Student: What surface does this minibinder cover on its target, a bacterial MOSC domain-containing protein?

Tutor: It lies across a largely nonpolar helical patch and reaches over neighbouring strands and loops rich in arginine. The structures and outcomes we discuss are computed predictions, plausible but untested by experiment.

Student: Here is the target sequence: MNGIVKDILLAEKAGNALFSQHTAELHAGKGIVGDRYYLSQGTFSQTLKELPDFEVTLIEQEQIDKFNSTTGLTYSGADFRRNLVTKNININELVGKDFFVGKVKLRGIRLCEPCAHLSAMIGVQVLEHMVHKAGLRAQIIVGGEIHISDLITG

And the starting binder, our first reference: NELEREDPSLRKIVRAMLAIRPEFQPDPELVEEAERAMIRLVRRLRAAGTSDAMIYRQTVEDSELF

The two are predicted to dock like this:
């Protein structure tokens, strides 16, 4: 079963709302061109370690839908502030594995969990309802261009 | 207070999370509710086998990448 890229979400600066783009350019070791944490223009805390877990984030649309259904809220992928919204794939199973988005190769590094900023932005309900569902952080192994509707294979 | 009853490592994580405040929701009652939810979150992540160092990265440091 192949996954699909449902949406690609970027923000040029930290704190800005994420907006949808049909395509994005991914650079190994750097991140997503035009995104707030792309290394040439990103902001780093001195506590950020040189672990390659900041380049790309993914979240399942199915987990967003379940959160909204359970809580009665109506948040979007942009509100969860992840780069790629996926469908038809269990991204938690990709931790420690290489996988493809179109022709781009990614490596799942670790899960996202609900962080303090996300709970402040969406609400404390995210802390209970999105544990182990808040996304995947991935490293770019082979860069390139990705598009909405690209297949996710692995 | 519930946070004072927790171990020092958990208290450090929750205090760091609480220091991140929304500019539009400074309500003391909501802070107390958030504190309880944060304690429960840390306990659930520990029960799943996640180290306190990784919990701190996921809950506090990931906020710096927001």
């Amino acid at each position: 079963m192949n996954g699909i890229v449902k949406d690609i979400l970027l923000a040029e600066k930290a704190g800005n709302a994420l907006f949808s783009q049909h395509t994005a350019e991914l650079h190994a070791g750097k991140g997503i061109v035009g995104d707030r944490y792309y290394l040439s223009q990103g902001t780093f805390s001195q506590t950020l370690k040189e672990l390659p877990d900041f380049e790309v984030t993914l979240i399942e649309q199915e987990q967003i839908d379940k959160f909204n259904s359970t809580t009665g809220l109506t948040y979007s992928g942009a509100d969860f502030r992840r780069n790629l919204v996926t469908k038809n794939i269990n991204i938690n199973e990709l931790v420690g594995k290489d996988f493809f988005v179109g022709k781009v190769k990614l490596r799942g590094i670790r899960l996202c969990e609900p962080c303090a900023h996300l709970s402040a932005m969406i609400g404390v309900q995210v802390l209970e309802h999105m544990v182990h569902k808040a996304g995947l952080r991935a490293q770019i192994i082979v860069g390139g261009e990705i598009h909405i509707s690209d297949l996710i294979t692995g | 207070n519930e946070l004072e009853r927790e171990d020092p490592s958990l208290r450090k994580i929750v205090r760091a999370m609480l220091a991140i405040r929304p500019e539009f929701q400074p309500d003391p009652e909501l802070v107390e509710e958030a504190e309880r939810a944060m304690i429960r979150l840390v306990r659930r992540l520990r029960a799943a086998g996640t180290s306190d160092a990784m919990i701190y990265r996921q809950t506090v440091e990931d906020s710096e990448l927001f």

What do the substitutions F24→L, Q58→R and F66→W do to it?

Tutor: Predicted binding is much weaker. In the reference, Q58 hydrogen-bonds to the backbone of target L111, and the terminal F66 rests against target R81, C115, H117 and L118. The mutant cannot be placed reliably, so the cause is unclear.

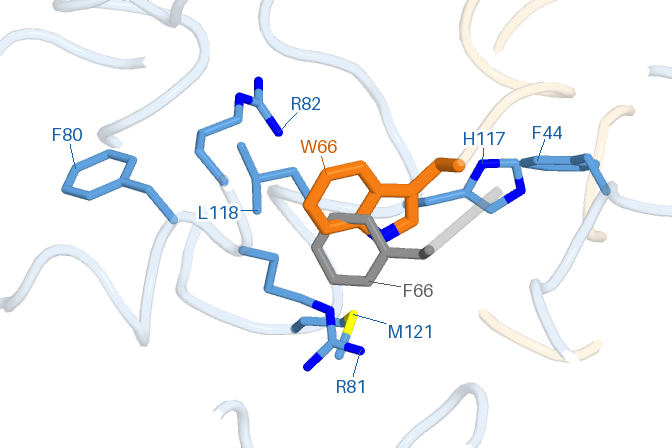
F66→W, with the old side chain gray, the new one orange, and target residues including R81, H117 and L118 blue. Dashes in these pictures mark polar contacts in a single prediction; the discussion ignores those that don't recur across predictions.

Student: What about Q58→K, E61→T and F66→V?

Tutor: The modelled interaction gets far weaker. E61 has no steady contact to lose, which casts suspicion on the other substitutions, but there is no trustworthy pose to check.

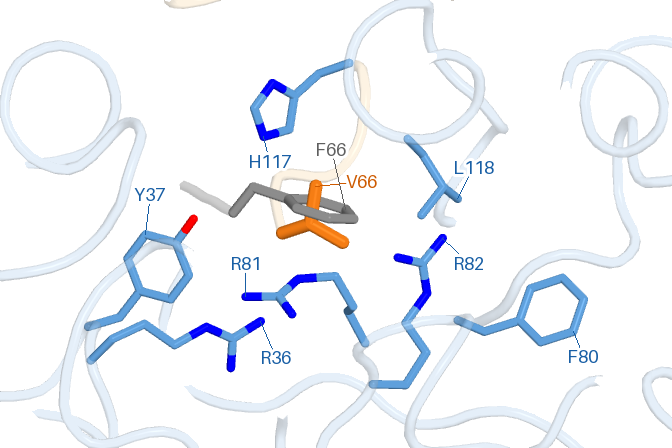
F66→V near target R81, H117 and L118.

Student: And L41→K, R44→E and F66→A?

Tutor: They are predicted to destabilize the complex greatly. Alanine removes the terminal ring, lysine brings charge near target L127 and V131, and glutamate cannot donate R44's hydrogen bond to the target E128 backbone. Any could matter, since the mutant's placement is uncertain.

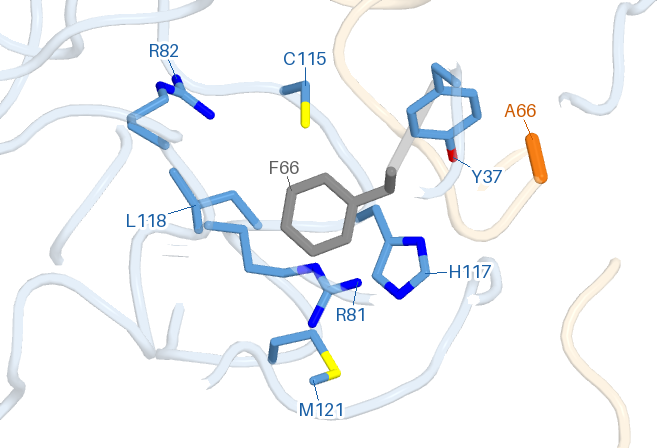
F66→A laid onto the reference pose, near target R81, C115 and H117.

Student: How do A34→V, R44→S and Q58→V fare?

Tutor: The predicted effect is strongly negative. V34 meets target S119 and V58 lies against target R110 and E113, but the hydrogen bonds from R44 and Q58 to the target backbone disappear. The added packing apparently fails to compensate.

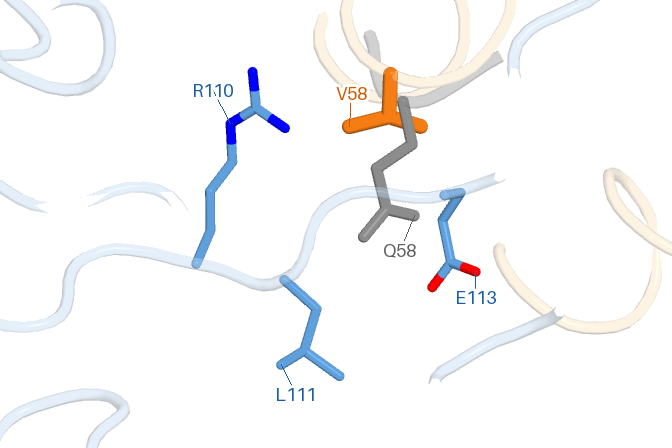
Q58→V beside target R110, L111 and E113.

Student: What happens with L41→Y, A48→D and F66→Q?

Tutor: Predicted binding is stronger. Where L41 only grazes target P114, L127 and V131, Y41 packs against them and hydrogen-bonds to the P114 backbone. D48 bonds to target H132, which alanine hardly reaches. Q66 adds a side-chain hydrogen bond to target R81, a natural partner for its amide oxygen, and its backbone pairs with target G15. No single substitution can be credited, and all carry forward in the new reference.

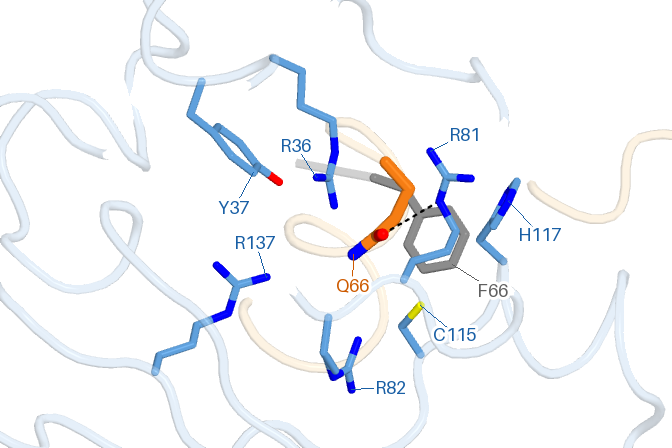
F66→Q among target R81, C115 and H117.

Student: From there, what do I20→N, R44→E and E61→L do?

Tutor: They are predicted to impair binding. N20 loses isoleucine's contact with target A116, while E44 still touches target V131 and position 61 still lacks a steady partner. Lost nonpolar packing is one plausible cause, and the charge reversal at 44 is another.

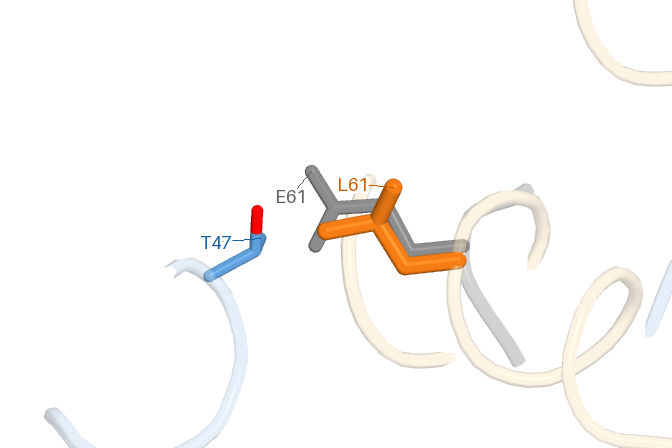
E61→L near target T47.

Student: And M38→P, T59→L and Q66→N?

Tutor: Predicted binding becomes far weaker, and the contacts hardly explain it. L59 keeps its backbone bond to target A116, and N66 still bonds to target G15 and R81. Proline may disrupt the binder's second helix, since it lacks a backbone NH.

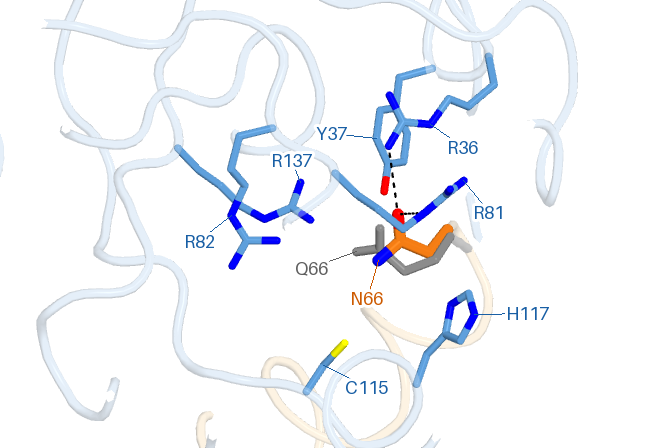
Q66→N among target R36, R81 and H117.

Student: What about M17→Q, R21→F and Y41→Q?

Tutor: The predicted effect is about neutral, so the reference stays. F21 settles onto target S119, A120 and V124, which arginine only brushes, and binder F24 and Q25 gain contacts nearby. However, Q17 loses target L127, and Q41 keeps the bond to target P114 without tyrosine's packing. Gains and losses may cancel.

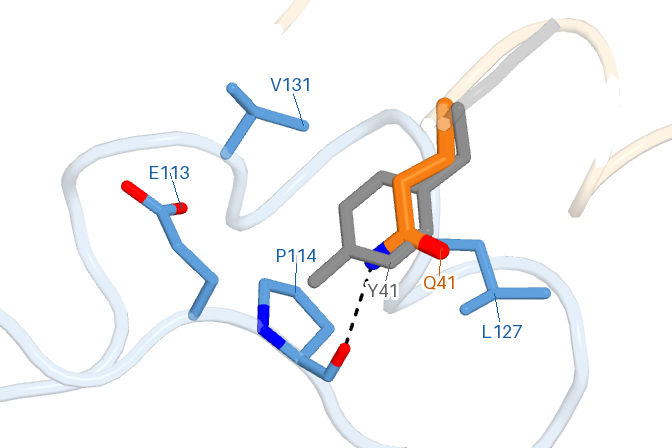
Y41→Q near target P114, L127 and V131.

Student: How does the mutant with A34→L, R44→Q and M54→H do?

Tutor: Its modelled interaction is much weaker. L34 gains packing against target V124, but position 44 lets go of target V131 and position 54 of target R110. Binder Q58 also loses its bond to target L111. The long, flexible originals may reach surfaces their replacements miss.

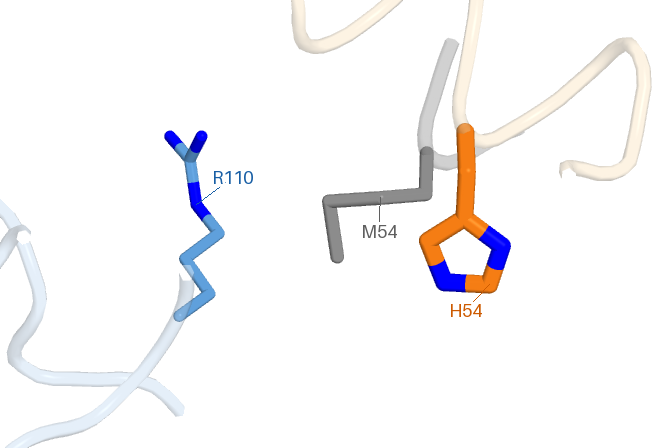
M54→H beside target R110.

Student: And A37→L, M38→I and D48→L?

Tutor: They are predicted to impair binding severely. Contacts at 37 and 38 change little. The binder's new L48 still touches target H132 but cannot hydrogen-bond to it, and binder S63 loses its bond to the target A116 backbone. Those polar losses may contribute.

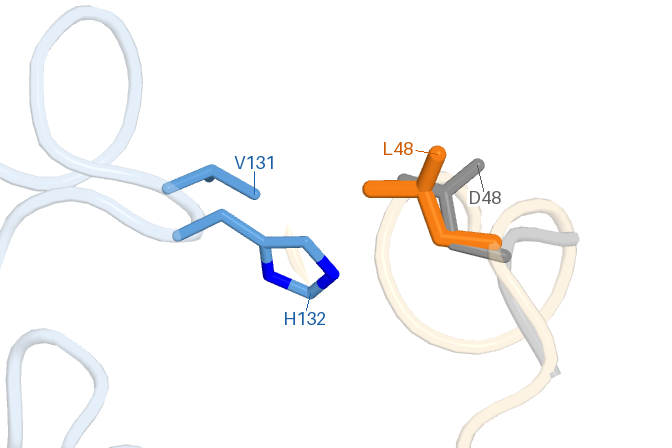
D48→L beside target V131 and H132.

Student: What follows from A37→G, Y41→R and L65→P?

Tutor: The predicted effect is strongly negative. In the reference, A37 touches target V124, and L65 both packs against target Y37 and bonds to it through the backbone. No dependable pose emerges for the mutant, though glycine and proline could both unsettle its helices.

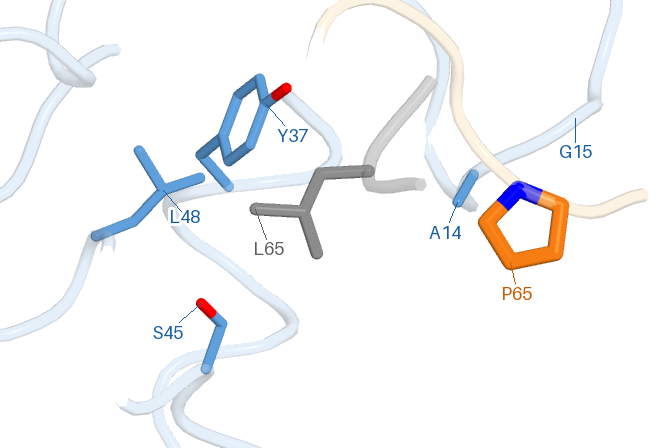
L65→P laid onto the reference pose, near target G15, Y37 and L48.

Student: What about A37→Q, R44→V and Q58→I?

Tutor: Predicted binding is far weaker. Positions 37 and 44 keep their partners, and binder R40 even gains a salt bridge with target E128. But I58 loses contact with target R110 and, like valine earlier, has no side-chain donor for the target L111 backbone. That hints that glutamine's amide matters here.

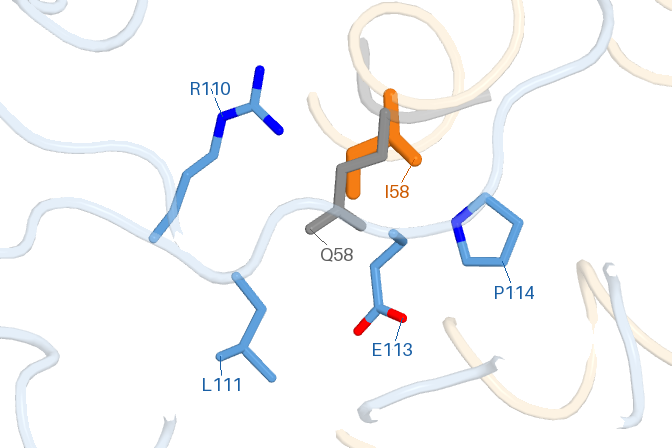
Q58→I beside target R110, L111 and E113.

Student: And M38→F, R44→Y and Q66→M?

Tutor: This set is predicted to destabilize the complex substantially. The new rings add packing against target L127 and H132. M66 keeps its backbone bonds but gives up the side-chain bond to target R81, and binder Q58 loses its bond to target L111. Again, extra packing seems a poor exchange for hydrogen bonds.

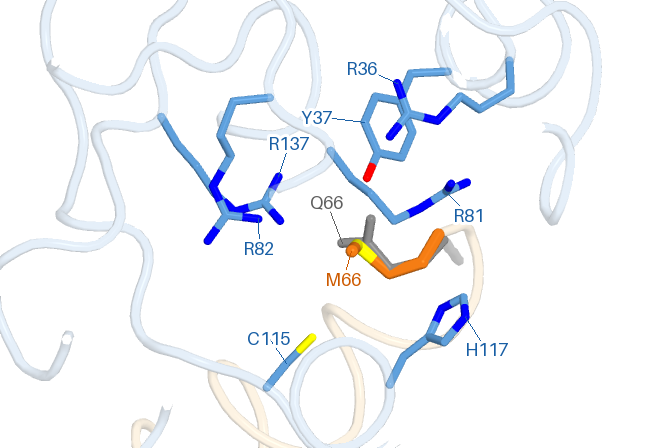
Q66→M among target R81, C115 and H117.

Student: How about M38→I, E61→Y and Q66→Y?

Tutor: The modelled interaction gets much weaker. I38 and Y61 pick up contacts with target L127 and T47, respectively, but Y66 loses both the backbone pairing with target G15 and the side-chain bond to target R81. A bulky ring probably suits this polar spot less well than glutamine.

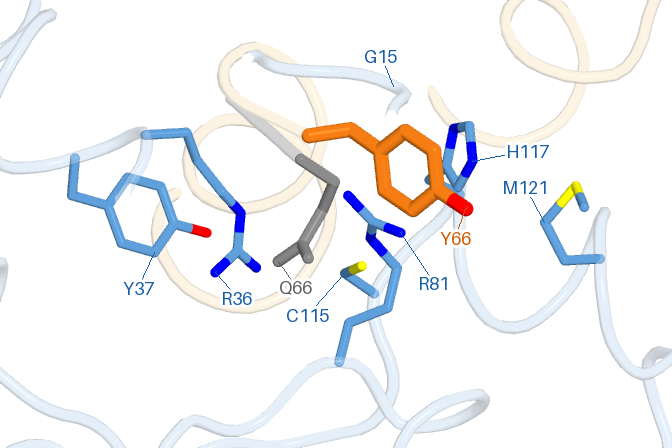
Q66→Y near target G15, R81 and H117.

Student: What do A34→V, Y41→W and R57→I do?

Tutor: They are predicted to impair binding greatly. Isoleucine cannot reproduce R57's salt bridge with target D53, and tryptophan may be too large for the space by target P114. Both ideas are conjecture, as the mutant has no reliable bound arrangement.

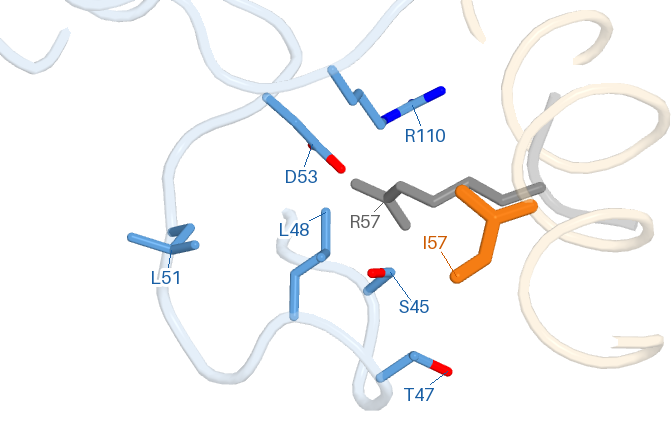
R57→I near target L48, L51 and D53.

Student: And R21→P, A34→S and L45→K?

Tutor: Predicted binding is much weaker. K45 turns leucine's packing against target E113 into a salt bridge, but binder D48, M54 and R57 lose packing against target H132, R110 and L48, respectively. Proline may also distort the first helix, so the salt bridge cannot be judged alone.

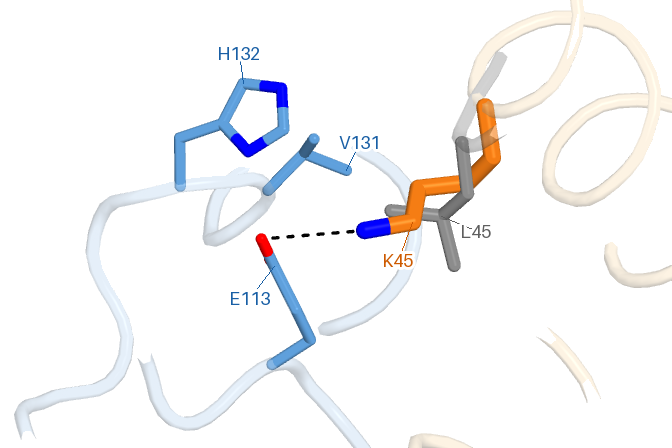
L45→K beside target E113, V131 and H132.

Student: What about K12→R, R21→F and Y41→L?

Tutor: These are predicted to improve binding, and the mutant becomes the reference. F21 again covers target S119, A120 and V124, whose small, mostly nonpolar side chains plausibly suit a ring better than a charge. Binder F24 again engages target H117 and M121, and binder Q25 meets target A120. L41 loses tyrosine's hydrogen bond but keeps target V131, while position 12 has no steady contact either way. Unlike the earlier F21 mutant, this one keeps 17 and 41 nonpolar, which may explain the difference.

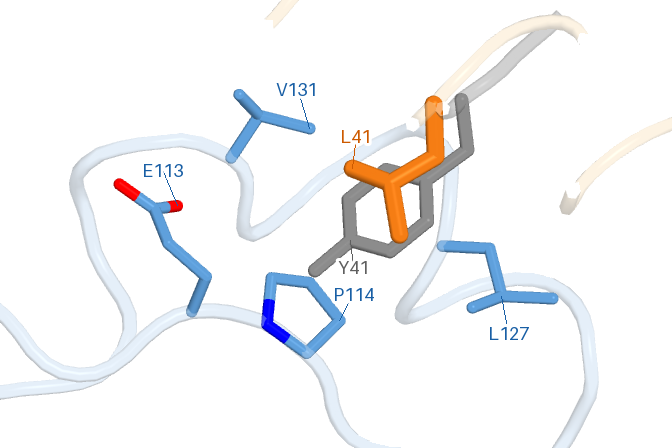
Y41→L near target P114, L127 and V131.

Student: Which design is best overall?

Tutor: That one, with far stronger predicted binding than the start. It carries K12→R, R21→F, A48→D and F66→Q, and position 41 is back to leucine.

Its sequence is: NELEREDPSLRRIVRAMLAIFPEFQPDPELVEEAERAMIRLVRRLRADGTSDAMIYRQTVEDSELQ

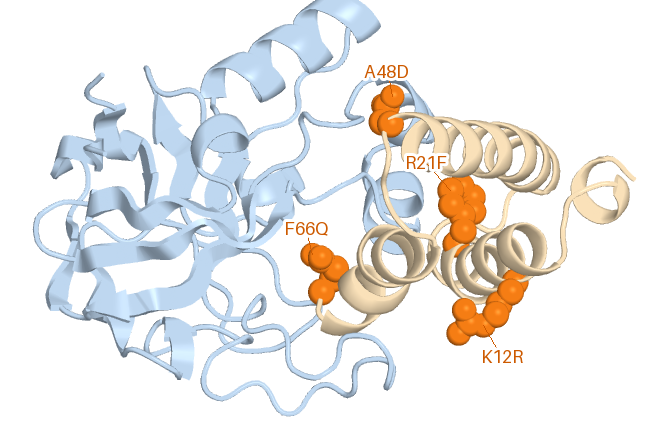
The final complex, with the target pale blue, the binder pale orange and side chains that differ from the start as orange spheres.

Student: So what does this target want from a binder?

Tutor: The substitutions come in groups, so each preference is an inference. Over the target's helical patch, the predictions favor nonpolar side chains: binder M17 and I20 against target A116, rings at 21 and 24, and leucine or tyrosine at 41 by target V131.

Elsewhere they favor specific polar partners: binder D48 for target H132, R57 for target D53, Q58 for the target L111 backbone, and Q66 for target R81, with binder M54 packing against target R110. Binder D62 pairs with target R110 and R137, and binder S63 bonds to the backbone of target A116 and H117, though neither is varied here.

The predictions argue against putting proline in the helices, shortening or reversing the charge of binder R44, and trading the polar contacts at 48, 57, 58 and 66 for nonpolar bulk.